# Fitting a minibinder to an exposed hydrophobic patch

The site on UPF0102 protein HYS84_01800, from a Candidatus Saccharibacteria bacterium, poses a mixed chemical problem. Phenylalanine and valine side chains, which favor burial, sit among arginine, lysine and polar groups, which need water or polar partners. A binder has to accommodate both kinds of surface. Every structure and every effect on binding described here is computed rather than measured.

Target sequence: MATTTIGGKAEAVVARILERKGYKILAQNWKTKVCEIDVIANKDSVVYFVEVKYRQGAEQGSGLEHITPQKLNRIKFAVRVWCHANNWDGDCRILGAEVSGMSYEAIELVEID

Starting minibinder, 63 residues: QKFDELFKRAVKKFGASGLSPEKYEKIRKFFSNFFGDDEDFSEDEFKEVFRLFLLLDFKDLLQ

Modelled complex:
Amino acid sequence: MATTTIGGKAEAVVARILERKGYKILAQNWKTKVCEIDVIANKDSVVYFVEVKYRQGAEQGSGLEHITPQKLNRIKFAVRVWCHANNWDGDCRILGAEVSGMSYEAIELVEID
Amino acid sequence: QKFDELFKRAVKKFGASGLSPEKYEKIRKFFSNFFGDDEDFSEDEFKEVFRLFLLLDFKDLLQ
Repeated sequence: MATTTIGGKAEAVVARILERKGYKILAQNWKTKVCEIDVIANKDSVVYFVEVKYRQGAEQGSGLEHITPQKLNRIKFAVRVWCHANNWDGDCRILGAEVSGMSYEAIELVEID
Repeated sequence: QKFDELFKRAVKKFGASGLSPEKYEKIRKFFSNFFGDDEDFSEDEFKEVFRLFLLLDFKDLLQ
């Protein structure tokens, strides 16, 4: 049926890695008319909102090179929407996940503030 | 132009009249940044973001 994209594969790999690290996956590819979050996960009474990016080799500079202030503001907006819809009033944090390698084997997780 | 017209109509429609010029501009800047300079958004998307902004009381974002 559906063919997964590089983005979709990277998202799935990140979700599996988070599970191995003790996170509970709450949602993958969560979308509304105006919101989009790649992975949402819970660990130790904190909900993490994860932006996943696949980086091809070392062609472009540093870590999460494509999270602009605009994108970050959109993510923060989406976090509040999700928290309201799910009655979550606890701690919320934003993670960037950079995936690379032909087998999606290299993963770097960074908290974004 | 499209952004400015939609923003003015939304403020009027959703009863946010009477805002101080400072609050009006802070809210306007939030929406302008959210949608960006290229105005690649639908009117339905604009209305939904505005509705959610009011519903969730994003005053903390505006200080």

The target presents Gln70, Asn73, Arg74, Phe77, Arg80, Val81 and His84 on helical structure, and Lys33 and Val34 on a loop. The binder meets them mainly with its second and third helices. Each round alters the running best, initially the starting design, and is compared with it.

## The periphery

Round 1. What happens with leucine in place of Phe7, phenylalanine in place of Lys47 and proline in place of Lys59? These binder positions, in helix 1, helix 3 and a loop respectively, make no steady target contact.

Result: Predicted affinity increases, and this becomes the running best. The new residues also lack steady contacts, but binder Phe35 gains a backbone hydrogen bond to target Gln70, and binder Leu55 and Leu56 reach target His84 and Phe77 respectively. Binder Leu61 leaves target Arg80. The benefit seems indirect and cannot be assigned to one substitution.

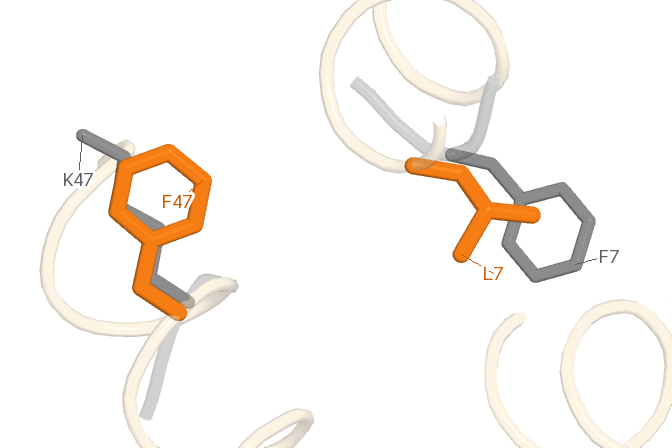
Leucine in place of Phe7 and phenylalanine in place of Lys47, with old side chains gray, new ones orange, and no target residue (otherwise blue) near enough to draw. These views use one predicted model apiece and draw its polar contacts as dashes; the text goes by what most predictions agree on, which may be fewer bonds.

## Around target Phe77 and Val34

Round 2. Binder Leu52, in helix 3, rests against target Phe77 and Val81. What does lysine in place of Leu52 do?

Result: Predicted affinity is far lower. Lysine touches the same residues, so the likely cost is holding a charge in nonpolar surroundings.

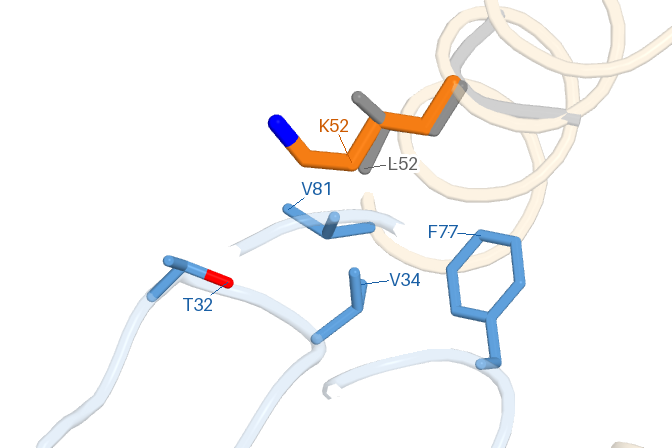
Lysine in place of Leu52, beside target Val34, Phe77 and Val81.

Round 3. Binder Phe30 in helix 2 touches target Phe77; in helix 3, Glu45 touches target Val34 and Val49 touches both. How does the design fare with tryptophan in place of Phe30, leucine in place of Glu45 and glutamine in place of Val49?

Result: It ranks far lower, and no reliable placement on the target emerges. Added bulk or buried polarity could be responsible, but the substitutions cannot be separated.

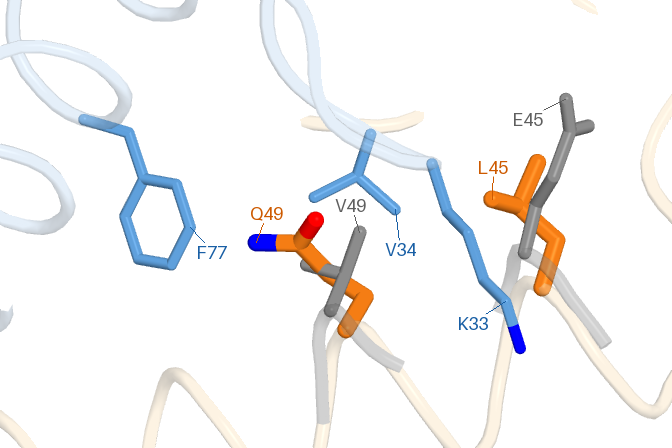
Glutamine in place of Val49 and leucine in place of Glu45, with target Lys33, Val34 and Phe77.

Round 4. What about isoleucine in place of Val49, where the binder meets target Val34 and Phe77?

Result: The substitution is predicted to be tolerated, with no clear gain, and is not kept. Both contacts persist, and binder Asp38 gains a salt bridge to target Arg74. There appears to be room for another nonpolar carbon.

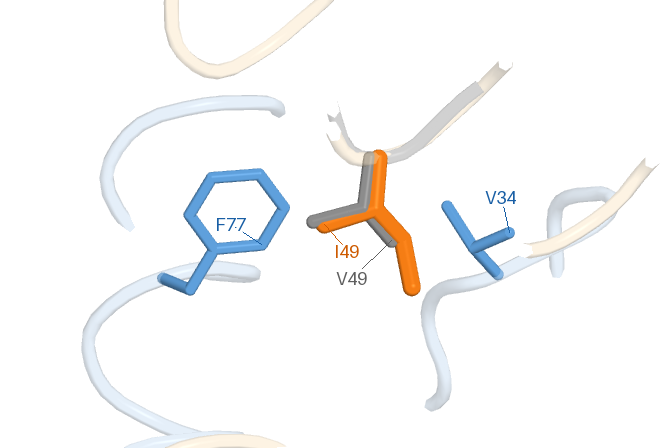
Isoleucine in place of Val49, with target Val34 and Phe77.

Round 5. Binder loop residue Gly36 grazes target Gln70, Leu52 covers target Phe77 and Val81, and Asp57 in helix 3 forms a salt bridge with target Arg80. What follows from phenylalanine in place of Gly36, asparagine in place of Leu52 and phenylalanine in place of Asp57?

Result: The variant is far inferior by the score, and it docks differently. Phe36 meets target Lys76 and Arg80, Asn52 target Val34 and Phe77, and Phe57 target His84. The new contacts apparently cannot replace the leucine packing and charge pair.

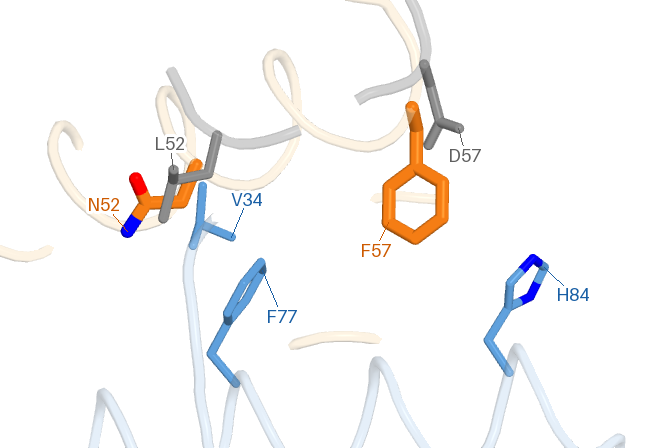
Asparagine in place of Leu52 and phenylalanine in place of Asp57, with the old binder laid onto the new pose near target Val34, Phe77 and His84.

Round 6. Binder Val49 lies against target Val34 and Phe77. How does arginine in place of Val49 compare?

Result: Predicted affinity decreases sharply. Arginine touches target Val34 and hydrogen-bonds to its backbone, but both this position and binder Phe30 lose target Phe77. A long, charged side chain probably disrupts packing that valine and isoleucine preserve.

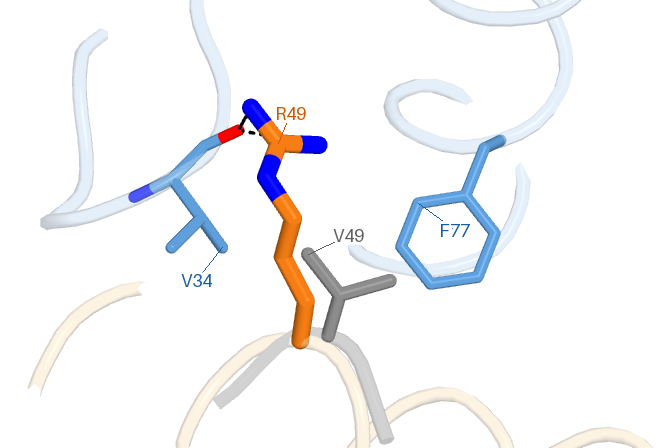
Arginine in place of Val49, with target Val34 and Phe77.

Round 7. What is the effect of tryptophan in place of Leu52, the binder residue against target Phe77 and Val81?

Result: The design ranks lower. Tryptophan keeps those partners and adds target His84, while binder Leu56 loses target Phe77. The large ring may crowd its neighbor, suggesting that size matters here as well as hydrophobicity.

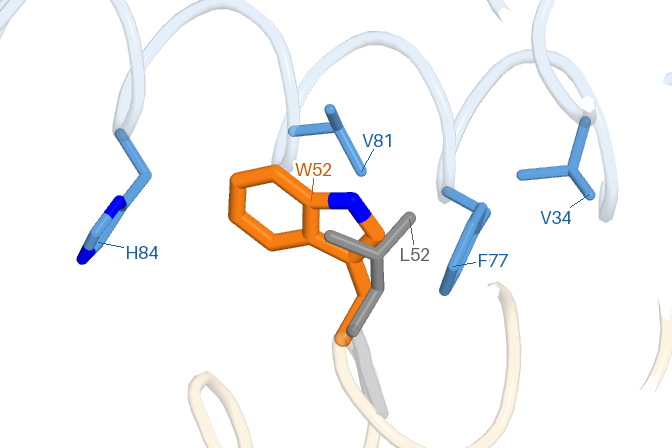
Tryptophan in place of Leu52, among target Val34, Phe77, Val81 and His84.

## Behind the contact face

Round 8. Binder Phe31, in helix 2, has no lasting contact with the target. What comes of leucine in place of Phe31?

Result: Predicted affinity is higher, and Leu31 joins the running best. Leucine makes no steady target contact either, so contacts do not explain the gain; altered packing within the binder is one possibility.

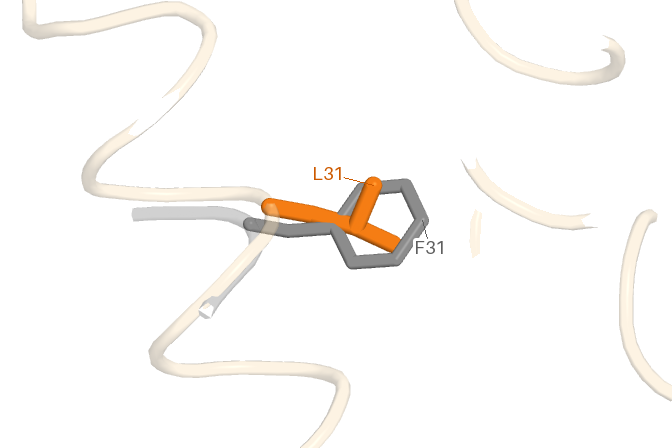
Leucine in place of Phe31, with no target residue close enough to draw.

Round 9. Binder Val11, in helix 1, likewise lacks a steady target partner. What does isoleucine in place of Val11 do?

Result: The ranking is about the same, and valine stays. Isoleucine remains off the interface, and binder Phe53 settles against target Phe77 without evident benefit.

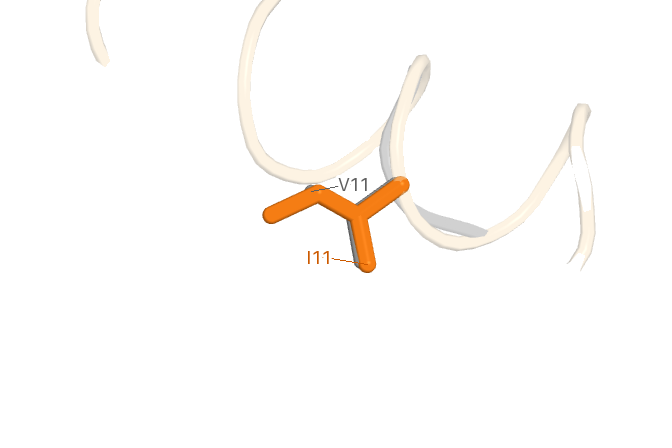
Isoleucine in place of Val11, with no target residue in drawing range.

## Along helix 3, from target Lys33 to His84

Round 10. Binder Phe30 touches target Phe77; in helix 3, Asp44 skims target Lys33 and Leu56 spans target Phe77, Arg80 and His84. What happens with tryptophan in place of Phe30, phenylalanine in place of Asp44 and glutamine in place of Leu56?

Result: The combination is predicted to be severely damaging, and the binder's position becomes uncertain. Trp30 also features in round 3, which makes it a suspect, but it is never tested alone.

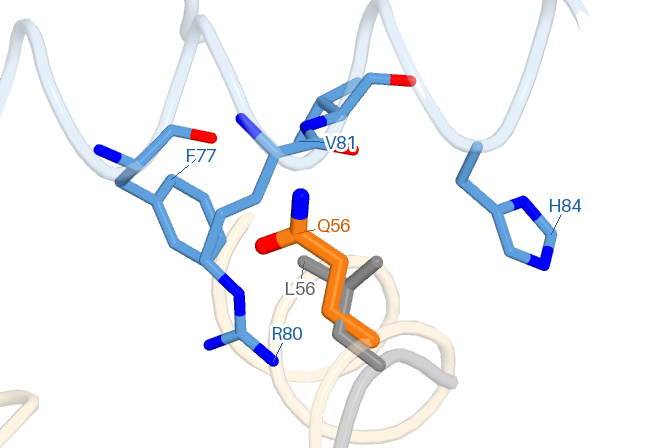
Glutamine in place of Leu56, with the variant laid onto the earlier pose beside target Phe77, Arg80, Val81 and His84.

Round 11. Binder Phe53, in helix 3, only brushes target Phe77. How does valine in place of Phe53 fare?

Result: Predicted affinity is essentially unchanged, and the running best stands. Valine sits against target Phe77, so an aromatic ring seems unnecessary at this binder position.

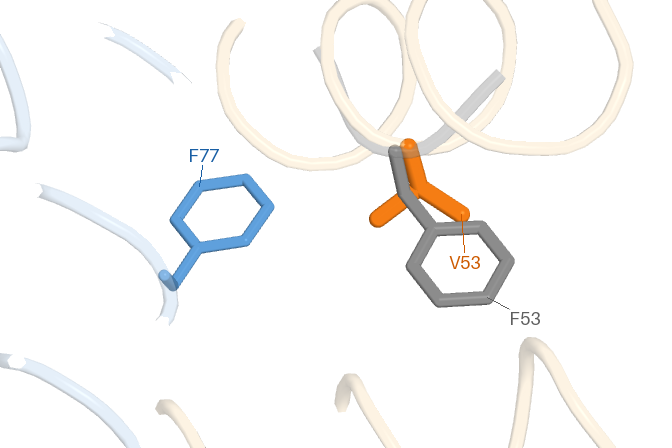
Valine in place of Phe53, next to target Phe77.

Round 12. Binder Glu48, in helix 3, lies along target Lys33 and Val34. What follows from proline in place of Glu48?

Result: The variant ranks far lower. Proline hardly reaches either residue, and binder Glu45 loses target Val34. Lacking a backbone amide hydrogen, proline probably distorts the helix facing this loop.

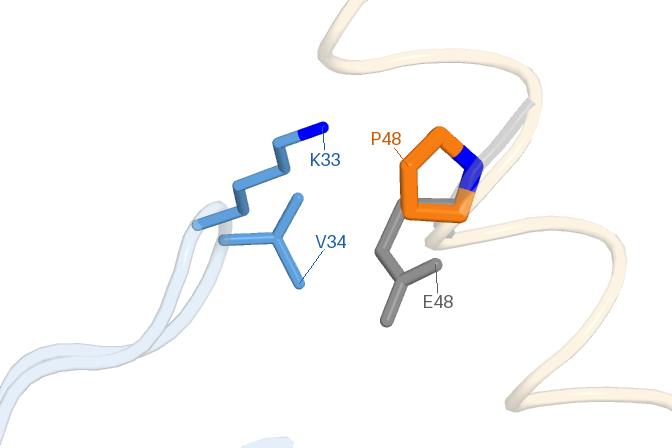
Proline in place of Glu48, with target Lys33 and Val34.

Round 13. Binder Phe35, in helix 2, lightly contacts target Gln70 and Arg74, Leu56 covers target Phe77, Arg80 and His84, and Asp57 pairs with that arginine. What about asparagine in place of Phe35, isoleucine in place of Leu56 and glutamate in place of Asp57?

Result: Predicted affinity is much lower. Glu57 retains the salt bridge, Asn35 grazes target Gln70, and Ile56 trades target Phe77 for Val81. Binder Phe34 loses its backbone hydrogen bond to target Gln70. Disturbances on either helix could contribute.

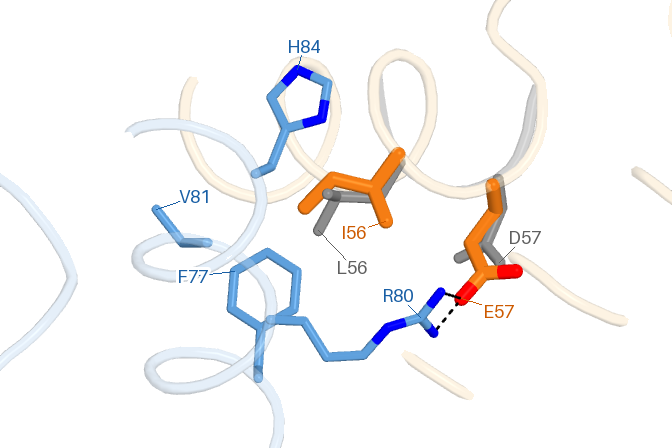
Isoleucine in place of Leu56 and glutamate in place of Asp57, with target Phe77, Arg80, Val81 and His84.

Round 14. Binder Asp44 makes marginal contact with target Lys33. What does glutamate in place of Asp44 do?

Result: The designs are about level by the score, and aspartate stays. The longer side chain lies against target Lys33 and forms a salt bridge. Competition from water may leave this peripheral pair with little net value.

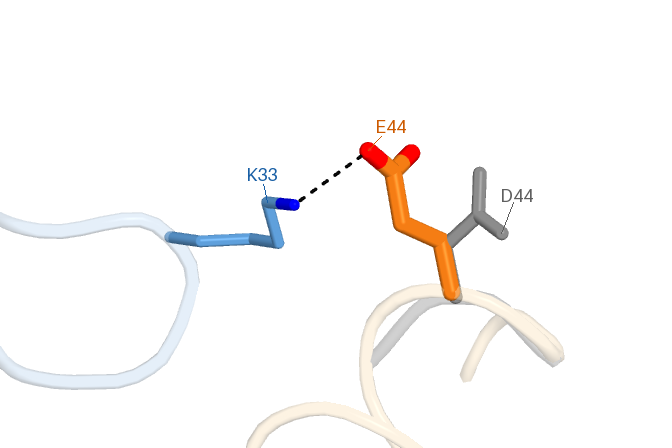
Glutamate in place of Asp44, beside target Lys33.

Round 15. Binder Glu45 touches target Val34, Glu48 target Lys33 and Val34, and Leu52 target Phe77. How does the design respond to isoleucine in place of Glu45, leucine in place of Glu48 and methionine in place of Leu52?

Result: Predicted affinity decreases greatly. Ile45 and Leu48 keep the same partners, while Met52 moves from target Phe77 to Val34 and Val81. That shift, or the removal of negative charge near target Lys33, may be responsible.

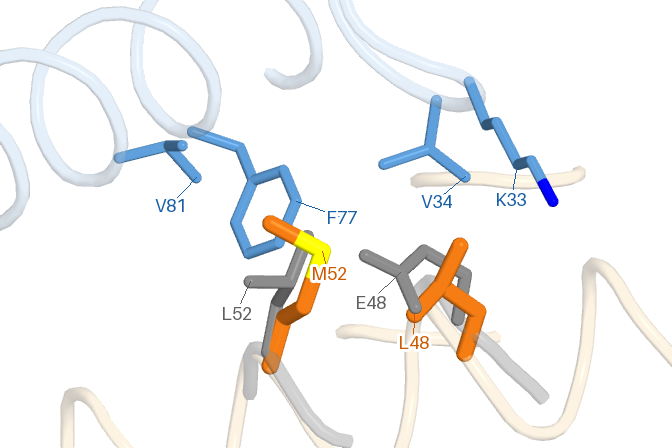
Methionine in place of Leu52 and leucine in place of Glu48, with target Lys33, Val34, Phe77 and Val81.

Round 16. Binder Leu56 rests on target Phe77, Arg80 and His84. What is the effect of valine in place of Leu56?

Result: The variant is inferior by the score. Valine keeps target Arg80 and His84 but misses Phe77, as isoleucine does. Leucine branches farther from the backbone, which probably gives it the necessary reach.

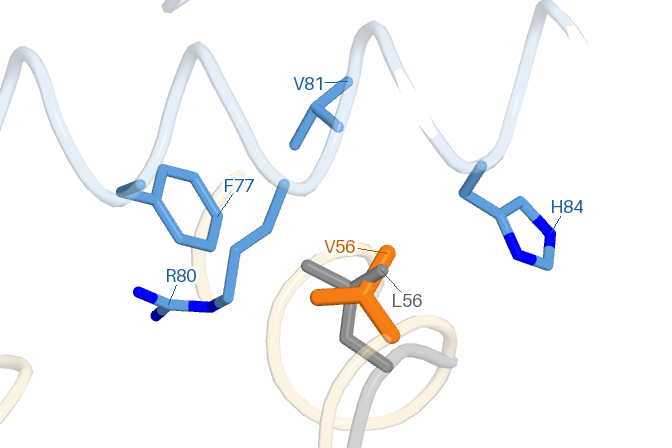
Valine in place of Leu56, with target Phe77, Arg80, Val81 and His84.

## Helix 2 and its neighbors

Round 17. Binder Phe30 meets target Phe77, Asp44 brushes target Lys33, and Asp57 pairs with target Arg80. What happens with lysine in place of Phe30, methionine in place of Asp44 and glutamine in place of Asp57?

Result: This set is predicted to be strongly damaging. Lys30 sits near the like charge of target Arg80, which Gln57 scarcely touches, and Met44 has no steady partner. Binder Phe53 gains target Phe77, but Leu56 loses it and Glu48 loses target Lys33. Exchanging attraction for repulsion near the arginine plausibly contributes.

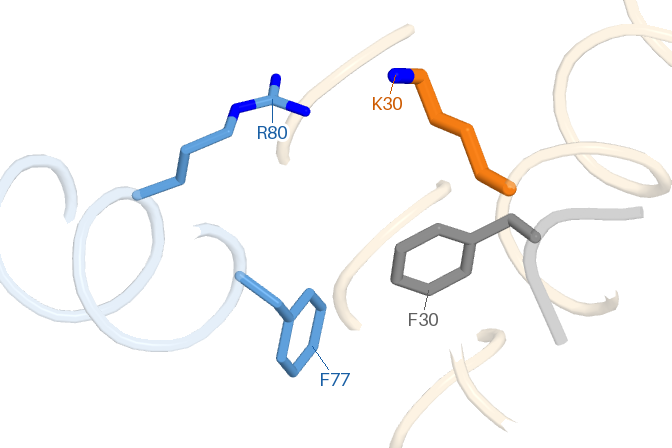
Lysine in place of Phe30, with target Phe77 and Arg80.

Round 18. Binder Ala10, in helix 1, has no persistent target contact. How does serine in place of Ala10 compare?

Result: Predicted affinity holds roughly steady, and the substitution is not adopted. Serine also stays off the interface, where its small hydroxyl seems to be accommodated.

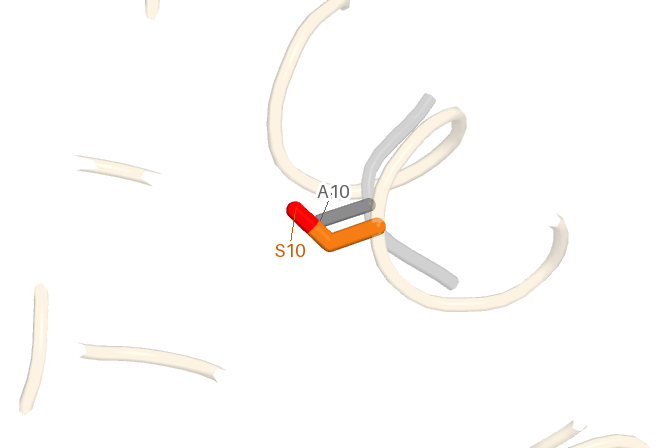
Serine in place of Ala10, with no target residue near enough to show.

Round 19. In helix 2, binder Asn33 grazes target Gln70 and Asn73, while binder Phe34 lies against target Arg74 and Phe77 and makes backbone hydrogen bonds to Gln70 and Arg74. Binder Leu56 touches target Phe77, Arg80 and His84. What follows from histidine in place of Asn33, leucine in place of Phe34 and isoleucine in place of Leu56?

Result: The design ranks far lower. His33 remains marginal, and Leu34 keeps the old contacts and adds target Asn73. Ile56 again exchanges target Phe77 for Val81. That loss fits round 16, although removing the binder's aromatic ring may also matter.

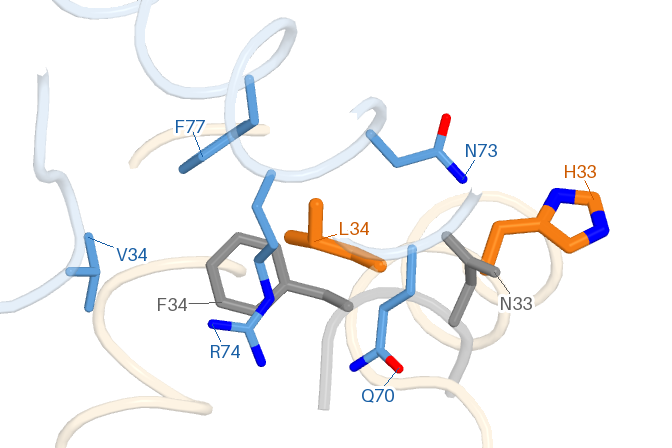
Leucine in place of Phe34 and histidine in place of Asn33, with target Gln70, Asn73, Arg74 and Phe77.

## The whole interface

The overall best is the design from round 8, carrying Leu7, Leu31, Phe47 and Pro59. It ranks far higher than the start and has a confidently predicted interface, although none of these new residues steadily touches the target.

Final sequence: QKFDELLKRAVKKFGASGLSPEKYEKIRKFLSNFFGDDEDFSEDEFFEVFRLFLLLDFPDLLQ

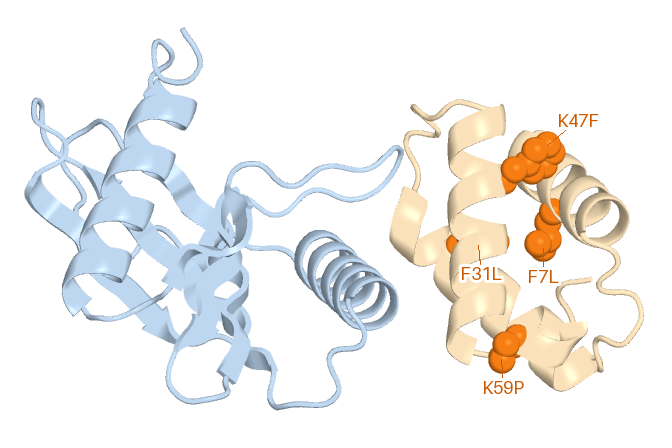
The final complex, with the target pale blue, the binder pale orange and side chains that differ from the start as orange spheres.

The predictions favor a closely fitted nonpolar cluster around target Phe77, made of binder Phe30, Phe34, Val49, Leu52 and Leu56. Single substitutions support valine or isoleucine at position 49 and leucine at 52 and 56. The case for phenylalanine at 30 and 34 is less direct, since each is changed only alongside other residues.

Around this cluster, the favored design has backbone hydrogen bonds from binder Phe34 to target Gln70 and Arg74, binder Glu45 and Glu48 against the target's Lys33–Val34 loop, binder Leu55 on target His84, and binder Asp57 paired with target Arg80.

The predictions argue against positive charge at binder positions 49 and 52, a bulky ring at 52, branching close to the backbone at 56, and proline at 48. Less certainly, they disfavor tryptophan or lysine at 30. An extra contact alone does not ensure higher predicted affinity: the gains here come from keeping the contact residues and changing positions outside them.